# Residue by Residue: A Minibinder Against a Reactive Intermediate/Imine Deaminase

The target was a reactive intermediate/imine deaminase, a member of a family that clears reactive enamine and imine metabolites; the sequence used may be one domain of it.

Target sequence: MKTKVTAKNAPAASGPFSHAVRANGLIFTSGQIGLTKEGKLLAGTLKDQIHQIMKNLQAVLKAADVTFADVVKTTIYVTDMSVYGDINEVYGSYFKDPFPAREVICVKALPLGATVEISLVAVDPSDTCCGGDCCDQCK

The site combined two kinds of surface. One helix offered Asp48, His51, Lys55, Gln58 and Lys62, which are mostly polar or charged. Beside it lay a greasier region containing Val66, Phe68, Ala69, Tyr94 and Phe95, with Asp65, Thr67, Ser93 and Lys96 around it.

The binder was an 86-residue minibinder that met this site mainly through its first two helices.

Starting design: SGEVAEFLRDAGLENMDAQDLMVAYNFAKDNPTEENLEDVREAVEDLERLLEEAPDGPEVEEAKEIVREALEAVKEALEELEARQQ

The two are predicted to dock like this:
């Protein structure tokens, strides 16, 4: 069974998608681009937009009662691979070892002319075995 | 300043309340606009309130100390960031 996650502090999900979906102890976020709460791409540098993406993702994770520490997979879409170093610098400041599994994919275009989009998969220990301890009641 | 960001990353990954401050500080460190600096100030105020409201006890004292250290580090760094905005 899946449940919807709605993040009031992230840009509105204006379309046929949720901020995230919770299923089977996992949380799957929609991709985020560097939108402000007003729904416009943040004016500024690439690094500013990546920080805005991480802020939007954090709002979604918080609505699901998890943090970046619970993230197990990230997918990063770019429209130009030359931005890879800036992504590593900014993105890396939100994680530490063990880092999430990751892929970076160059695509032709992203919504609203964005240059970077990121989605996450996180684990939710509150939906699994007893707050992280496995008990006999769990599979 | 890199030391502060590293400390906040550790705190934010260990404590959900500290993560709001970590995110705000990371953004403001690279882009110290008035809006981003205000986000840091709000996160500091929120954590100070949570610390004041938190119960006492040996089980929570380690978490409270992490939050106190994060607040102290950010307040020092915030003065520097605000000076750069001038």

Replacements were tried one at a time, each on the incumbent, the best design so far. A variant became the incumbent only if it was predicted to bind better. The structures were models, and whether each replacement helped or hurt binding was likewise computed, never tested by experiment.

## 1. Q19I

Gln19 sat on the binder's helix 2. Its side chain hydrogen-bonded to the backbone of target Phe68 and packed against target Gln58, Thr67 and Phe68. The replacement put a greasy, branched isoleucine there.

The variant was predicted to bind far worse, and the starting design stayed the incumbent. The model gave no reliable placement for Ile19. A likely reason is that isoleucine's side chain cannot form hydrogen bonds, so the link to Phe68's backbone had no substitute.

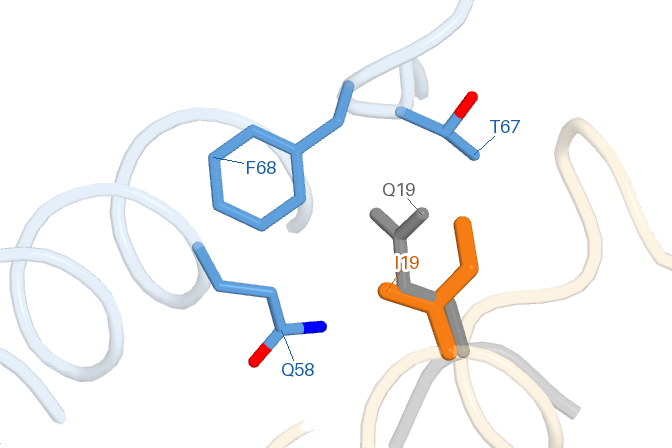
Close-up of Q19I laid onto the earlier design's pose, with the old side chain in gray, the new one in orange and target residues Gln58, Thr67 and Phe68 in blue. Here and below, any dashes link polar atoms that lie close in one sampled model; some don't hold up in repeat predictions, and the text doesn't count them.

## 2. M16D

Met16, also on binder helix 2, packed against target Asp65, Val66 and Thr67. The replacement exchanged a long, greasy side chain for a short, negatively charged one.

This replacement was predicted to destabilize the complex, so the incumbent was unchanged. Asp16 could not be placed with confidence. The new negative charge probably suited neither greasy Val66 nor the like-charged Asp65 of the target.

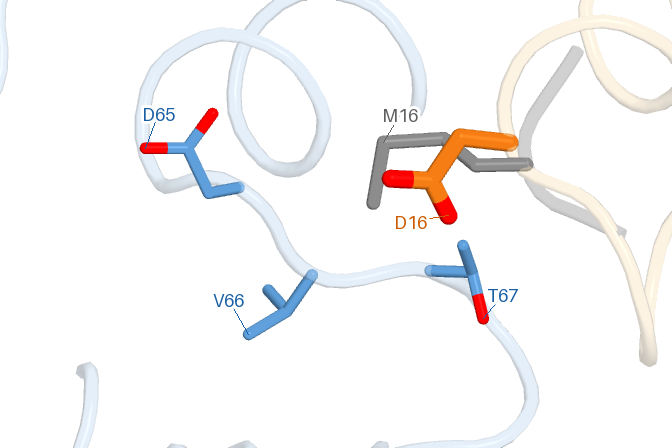
Close-up of M16D with target residues Asp65, Val66 and Thr67.

## 3. N26D

Asn26 lay on the binder's helix 2 and packed against target Tyr94. Aspartate is almost the same size as asparagine but carries a negative charge.

Predicted affinity decreased sharply, and the incumbent was kept. No dependable position emerged for Asp26. Since size hardly changed, the added charge is the likelier culprit, though the single contact with Tyr94 does not account for so large a loss.

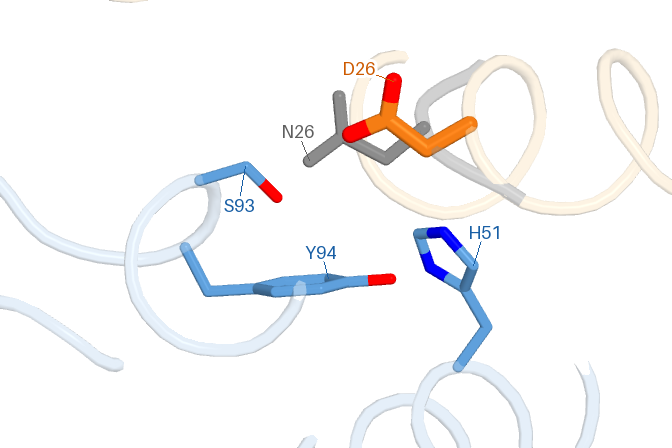
Close-up of N26D with target residues His51, Ser93 and Tyr94.

## 4. F27I

Phe27, on binder helix 2, had a broad set of neighbors on the target: Leu42, Asp48, His51, Gln52 and Lys55. The replacement kept the position greasy but removed the aromatic ring.

The variant was predicted to bind better and became the new incumbent. Ile27 packed only against target His51 and Lys55. Fewer contacts came with a better prediction, so the contacts do not explain the gain.

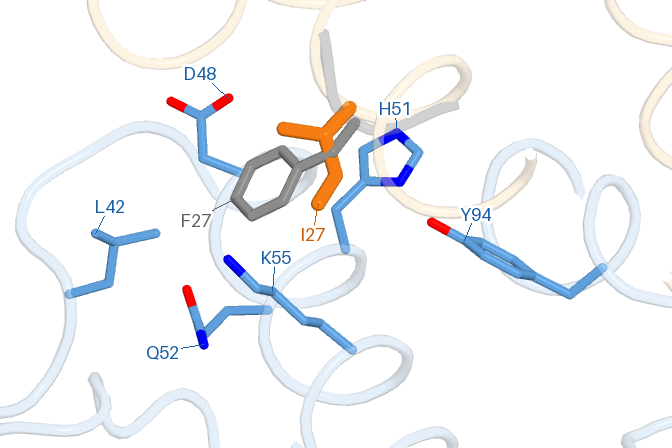
Close-up of F27I with target residues Leu42, Asp48, His51, Gln52, Lys55 and Tyr94.

## 5. Q19I, on the F27I background

The replacement from the first variant was made again, now with Ile27 in place. Gln19 of the binder still packed against target Gln58, Thr67 and Phe68 and still hydrogen-bonded to Phe68's backbone.

Once more, the complex was predicted to be strongly destabilized, and the incumbent stood. Ile19 again lacked a trustworthy placement. The same inference holds: a side chain unable to hydrogen-bond was a poor stand-in for glutamine here.

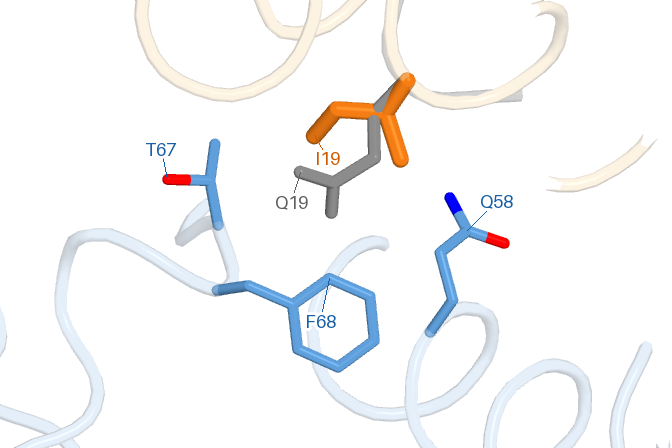
Close-up of Q19I on the later background, with target residues Gln58, Thr67 and Phe68.

## 6. D39A

Asp39, on the binder's helix 3, formed a salt bridge with target Lys55. Alanine removed the charge and most of the side chain.

Predicted affinity was about the same, and the incumbent was retained. Ala39 had no lasting contact with the target, while the binder's Met22 gained packing against target Phe68. The salt bridge seems to have contributed little to the predicted binding.

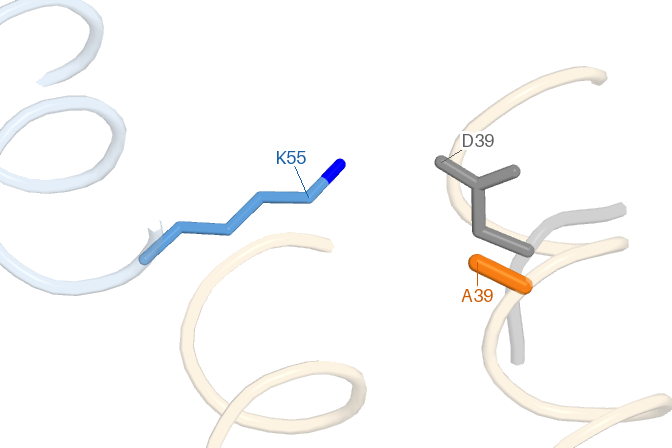
Close-up of D39A with target residue Lys55.

## 7. L13A

Leu13, on binder helix 1, packed against target Phe68, Ala69, Phe95 and Lys96. Alanine is also nonpolar but much smaller.

The prediction showed no clear change, so the incumbent remained. Ala13 only grazed target Thr67 and Ala69. Elsewhere, the binder's Arg9, Met16 and Met22 picked up packing against target Lys96, Lys62 and Phe68 respectively. Arg9 lost its hydrogen bond to Gly92's backbone and its packing on Ser93, and Asn31 lost its packing on Asp48. The new packing may have offset the losses.

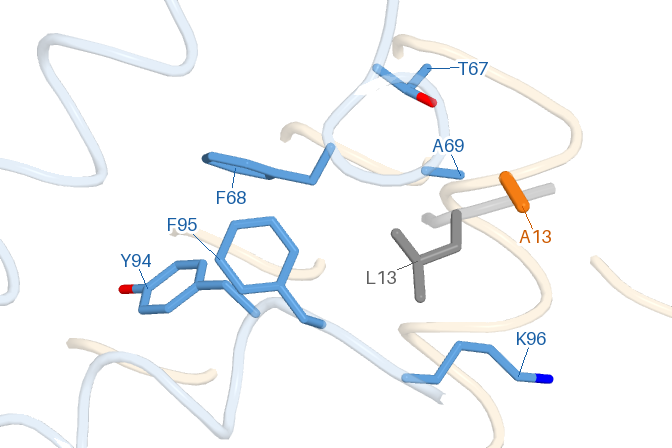
Close-up of L13A with target residues Thr67, Phe68, Ala69, Tyr94, Phe95 and Lys96.

## 8. M22F

Met22, on binder helix 2, packed against target Tyr94. The replacement exchanged a flexible, greasy side chain for an aromatic ring.

This variant was predicted to stabilize the complex, and it became the incumbent. Phe22 kept the packing on Tyr94, where an aromatic partner may suit the tyrosine ring better. The binder's Asn26 also gained a hydrogen bond to target Ser93, while Arg9 lost its packing on Ser93 and its hydrogen bonds to the backbone of Gly92 and Phe95.

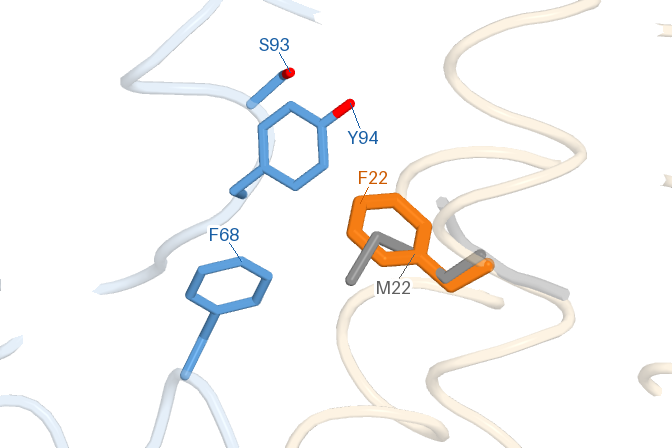
Close-up of M22F with target residues Phe68, Ser93 and Tyr94.

## 9. R9K

Arg9, on the binder's helix 1, packed against target Tyr94 and Phe95 in the incumbent. Lysine kept the positive charge on a differently shaped side chain.

The variant was predicted to bind worse, leaving the incumbent in place. Yet Lys9 packed against target Ser93, Tyr94 and Phe95 and hydrogen-bonded to the backbone of Ser93 and Phe95, and the binder's Asp30 gained packing on His51. The contacts point the other way from the prediction and leave it unexplained.

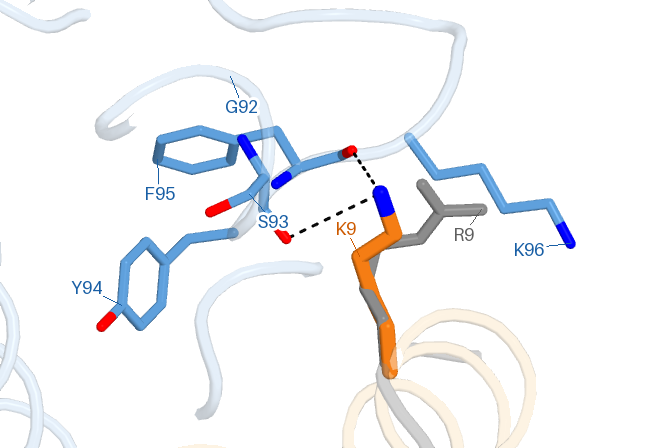
Close-up of R9K with target residues Gly92, Ser93, Tyr94, Phe95 and Lys96.

## 10. I27M

Ile27, the helix 2 residue brought in by F27I, packed against target His51 and Lys55. Methionine is similarly greasy but unbranched and more flexible.

Predicted affinity decreased, and the incumbent held. Met27 touched the same two target residues, while the binder's Asn26 and Asp30 gained packing on Tyr94 and His51. With no contact lost, the cause may lie in side-chain shape or flexibility, but the model does not settle it.

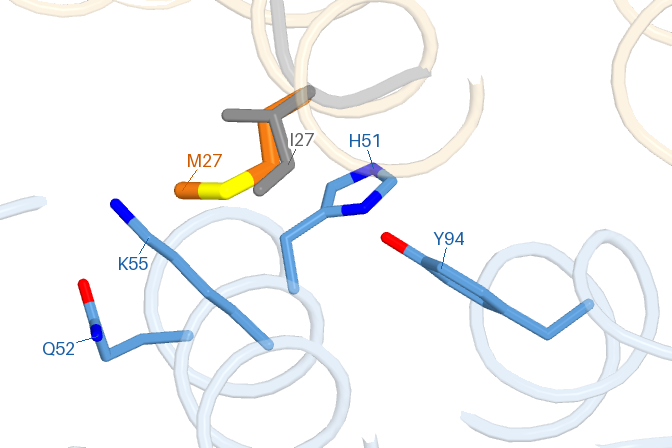
Close-up of I27M with target residues His51, Gln52, Lys55 and Tyr94.

## 11. N26F

By now Asn26 on binder helix 2 hydrogen-bonded to target Ser93. The replacement put in a large aromatic side chain with no hydrogen-bonding group.

The complex was predicted to be far less stable, and the incumbent did not change. Phe26 had no convincing placement. Loss of the polar group that met Ser93 is a plausible reason, perhaps along with the added bulk.

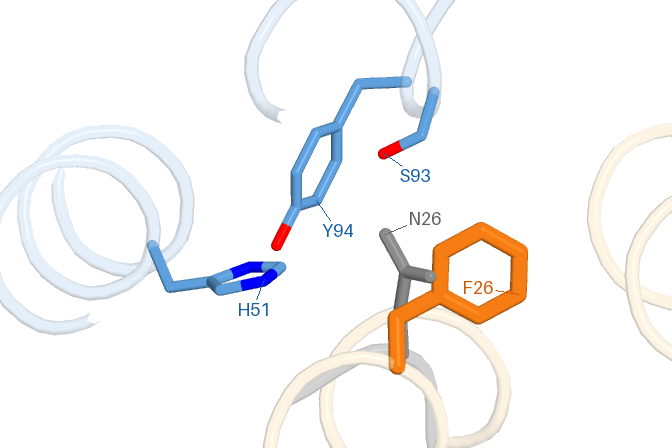
Close-up of N26F with target residues His51, Ser93 and Tyr94.

## 12. D10K

Asp10, on binder helix 1, formed a salt bridge with target Lys96. Lysine reversed the charge.

The variant was predicted to bind worse, and the incumbent carried on. Lys10 made only slight contact with Lys96. Two positive charges repel, which probably explains the result.

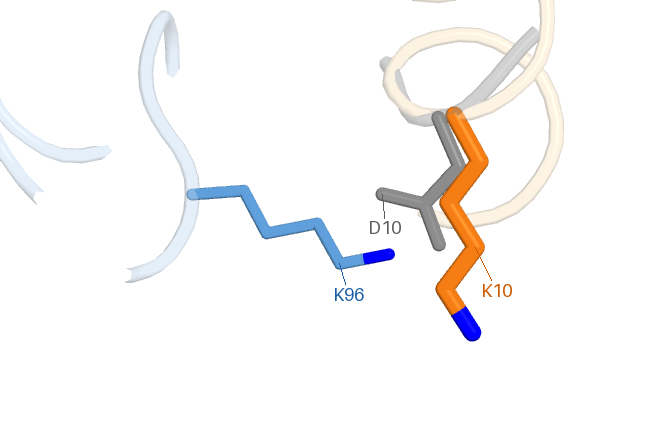
Close-up of D10K with target residue Lys96.

## 13. N31L

Asn31, in a loop of the binder, hydrogen-bonded to target Asp48 and packed against it. Leucine is similar in size but greasy.

This replacement was predicted to destabilize the complex, so the incumbent was kept. Leu31 still packed on Asp48 but could no longer hydrogen-bond to it. A greasy side chain is likely a poor match for a charged aspartate.

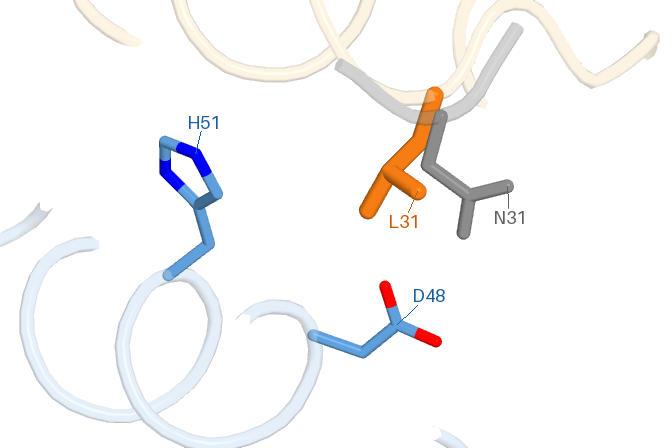
Close-up of N31L with target residues Asp48 and His51.

## 14. D39S

Asp39 on binder helix 3 still held its salt bridge with target Lys55. Serine, unlike the alanine tried earlier, kept some polarity while losing the charge.

Predicted affinity barely moved, and the incumbent remained. Ser39 had no stable contact with the target, and the binder's Asn31 lost its hydrogen bond to Asp48. As with alanine, the salt bridge appeared dispensable.

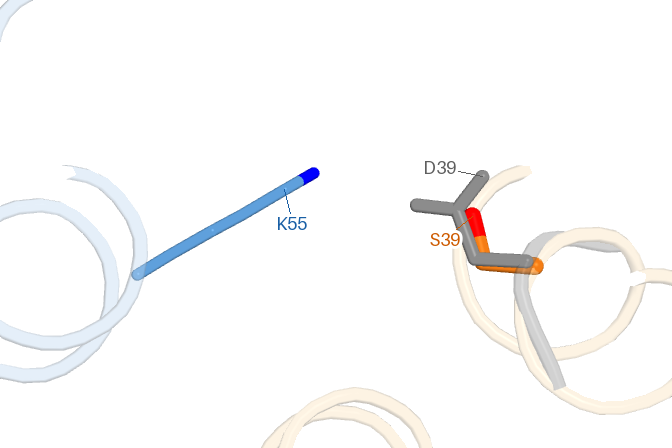
Close-up of D39S with target residue Lys55.

## 15. V23F

Val23, on binder helix 2, packed against target Lys55, Gln58 and Tyr94. Phenylalanine is much larger.

The variant was predicted to bind far worse, and the incumbent stayed. Phe23 itself touched more of the target, adding Met54 and Phe68. Arg9 gained a hydrogen bond to Phe95's backbone, while Asn26 and Asp30 gained packing on Tyr94 and His51. However, the binder's Gln19 lost both its hydrogen bond to Phe68's backbone and its packing there, and Asp20 lost its packing on Lys62. The larger ring probably disturbed these neighbors.

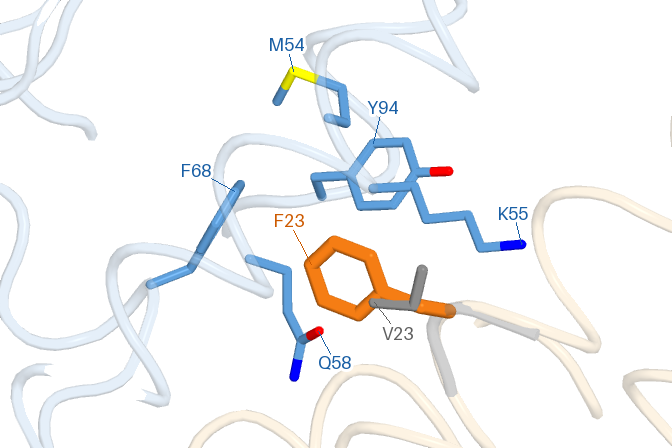
Close-up of V23F with target residues Met54, Lys55, Gln58, Phe68 and Tyr94.

## 16. D20Y

Asp20, on binder helix 2, hydrogen-bonded to target Gln58 and both packed against and formed a salt bridge with target Lys62. Tyrosine replaced the charge with a large aromatic side chain.

Predicted affinity increased, and the variant became the incumbent. Tyr20 made only light contact with Gln58 and Lys62, though the binder's Asp30 gained packing on His51. These contacts do not explain the improvement.

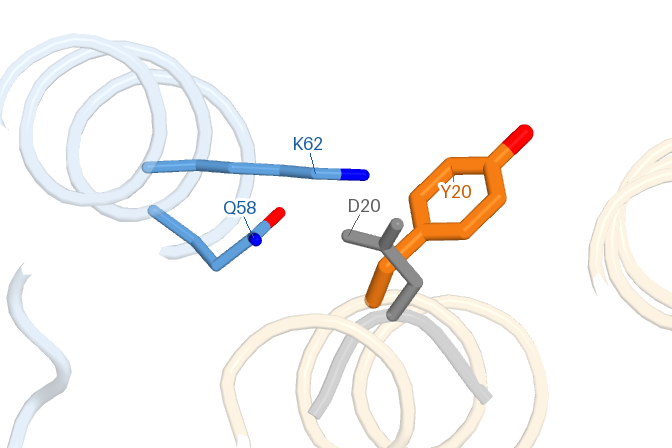
Close-up of D20Y with target residues Gln58 and Lys62.

## 17. G12M

Gly12, on binder helix 1, came only lightly into contact with target Thr67. Methionine added a long side chain where there had been none.

The variant was predicted to bind much worse, and the incumbent was unaffected. Met12 could not be placed reliably. There was probably too little room for its bulk.

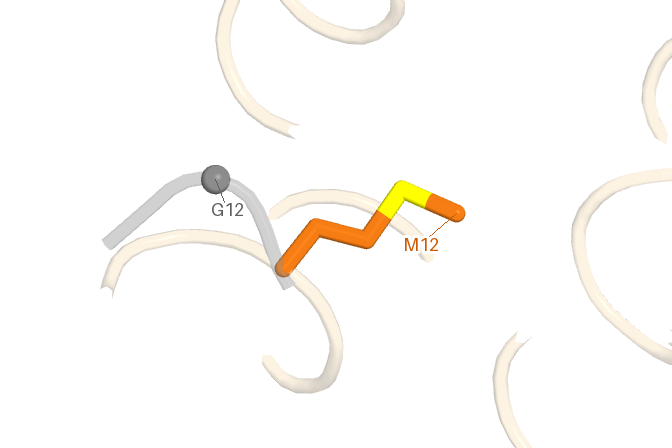
Close-up of G12M, where no target residue is close enough to be drawn.

## 18. I27L

Ile27 on binder helix 2 packed against target His51 and Lys55. Leucine has the same atoms and the same greasy character, but branches at a different point.

The complex was predicted to be strongly destabilized, and the incumbent was kept. Leu27 packed on His51 but no longer on Lys55, while the binder's Asn31 gained packing on Asp48. Because size and polarity were unchanged, side-chain shape is the likely difference.

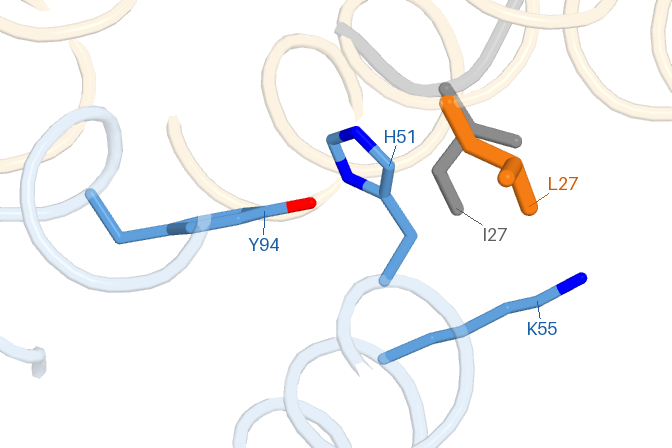
Close-up of I27L with target residues His51, Lys55 and Tyr94.

## The final design

The last incumbent was the overall best. It carried F27I, M22F and D20Y, and was predicted to bind far better than the starting design.

Final design: SGEVAEFLRDAGLENMDAQYLFVAYNIAKDNPTEENLEDVREAVEDLERLLEEAPDGPEVEEAKEIVREALEAVKEALEELEARQQ

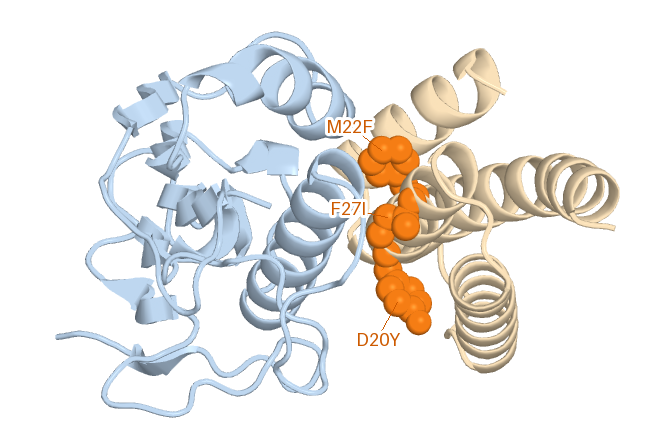
The whole final complex, with the target in pale blue, the binder in pale orange and the side chains that differ from the start as orange spheres.

## What this target wants from a binder

The predictions favored a binder whose second helix carried most of the interface.

- **Polar positions.** Gln19 should stay able to hydrogen-bond to the backbone of target Phe68; isoleucine failed there in two backgrounds. Asn26 should stay neutral and polar near Ser93 and Tyr94, since both a charge and a greasy ring were predicted to be costly.Position 27 favored isoleucine against His51 and Lys55: phenylalanine, methionine and leucine were all predicted to be worse, so greasiness alone was not enough. Position 22 favored an aromatic ring against Tyr94. Val23 should stay small, because phenylalanine there came with lost contacts at neighboring positions. Met16 should stay greasy beside Val66, and Gly12 on helix 1 should stay without a bulky side chain.

Charge mattered unevenly. Asp10 should stay negative opposite Lys96, while Asp39's salt bridge with Lys55 could be lost with no clear predicted cost. Asp20 gave way to tyrosine with a predicted gain, for reasons the contacts do not show. Asn31 was preferred to leucine near Asp48, although its hydrogen bond there also vanished in D39S without clear harm. Arg9 was preferred to lysine, again without a clear reason, and Leu13 tolerated alanine.

The predictions therefore advise against placing negative charge at positions 16 or 26, positive charge facing Lys96, or extra bulk at positions 12 or 23. They also caution against judging a replacement by its number of contacts: F27I and D20Y made fewer of their own and were predicted to bind better, while V23F made more and was predicted to bind far worse.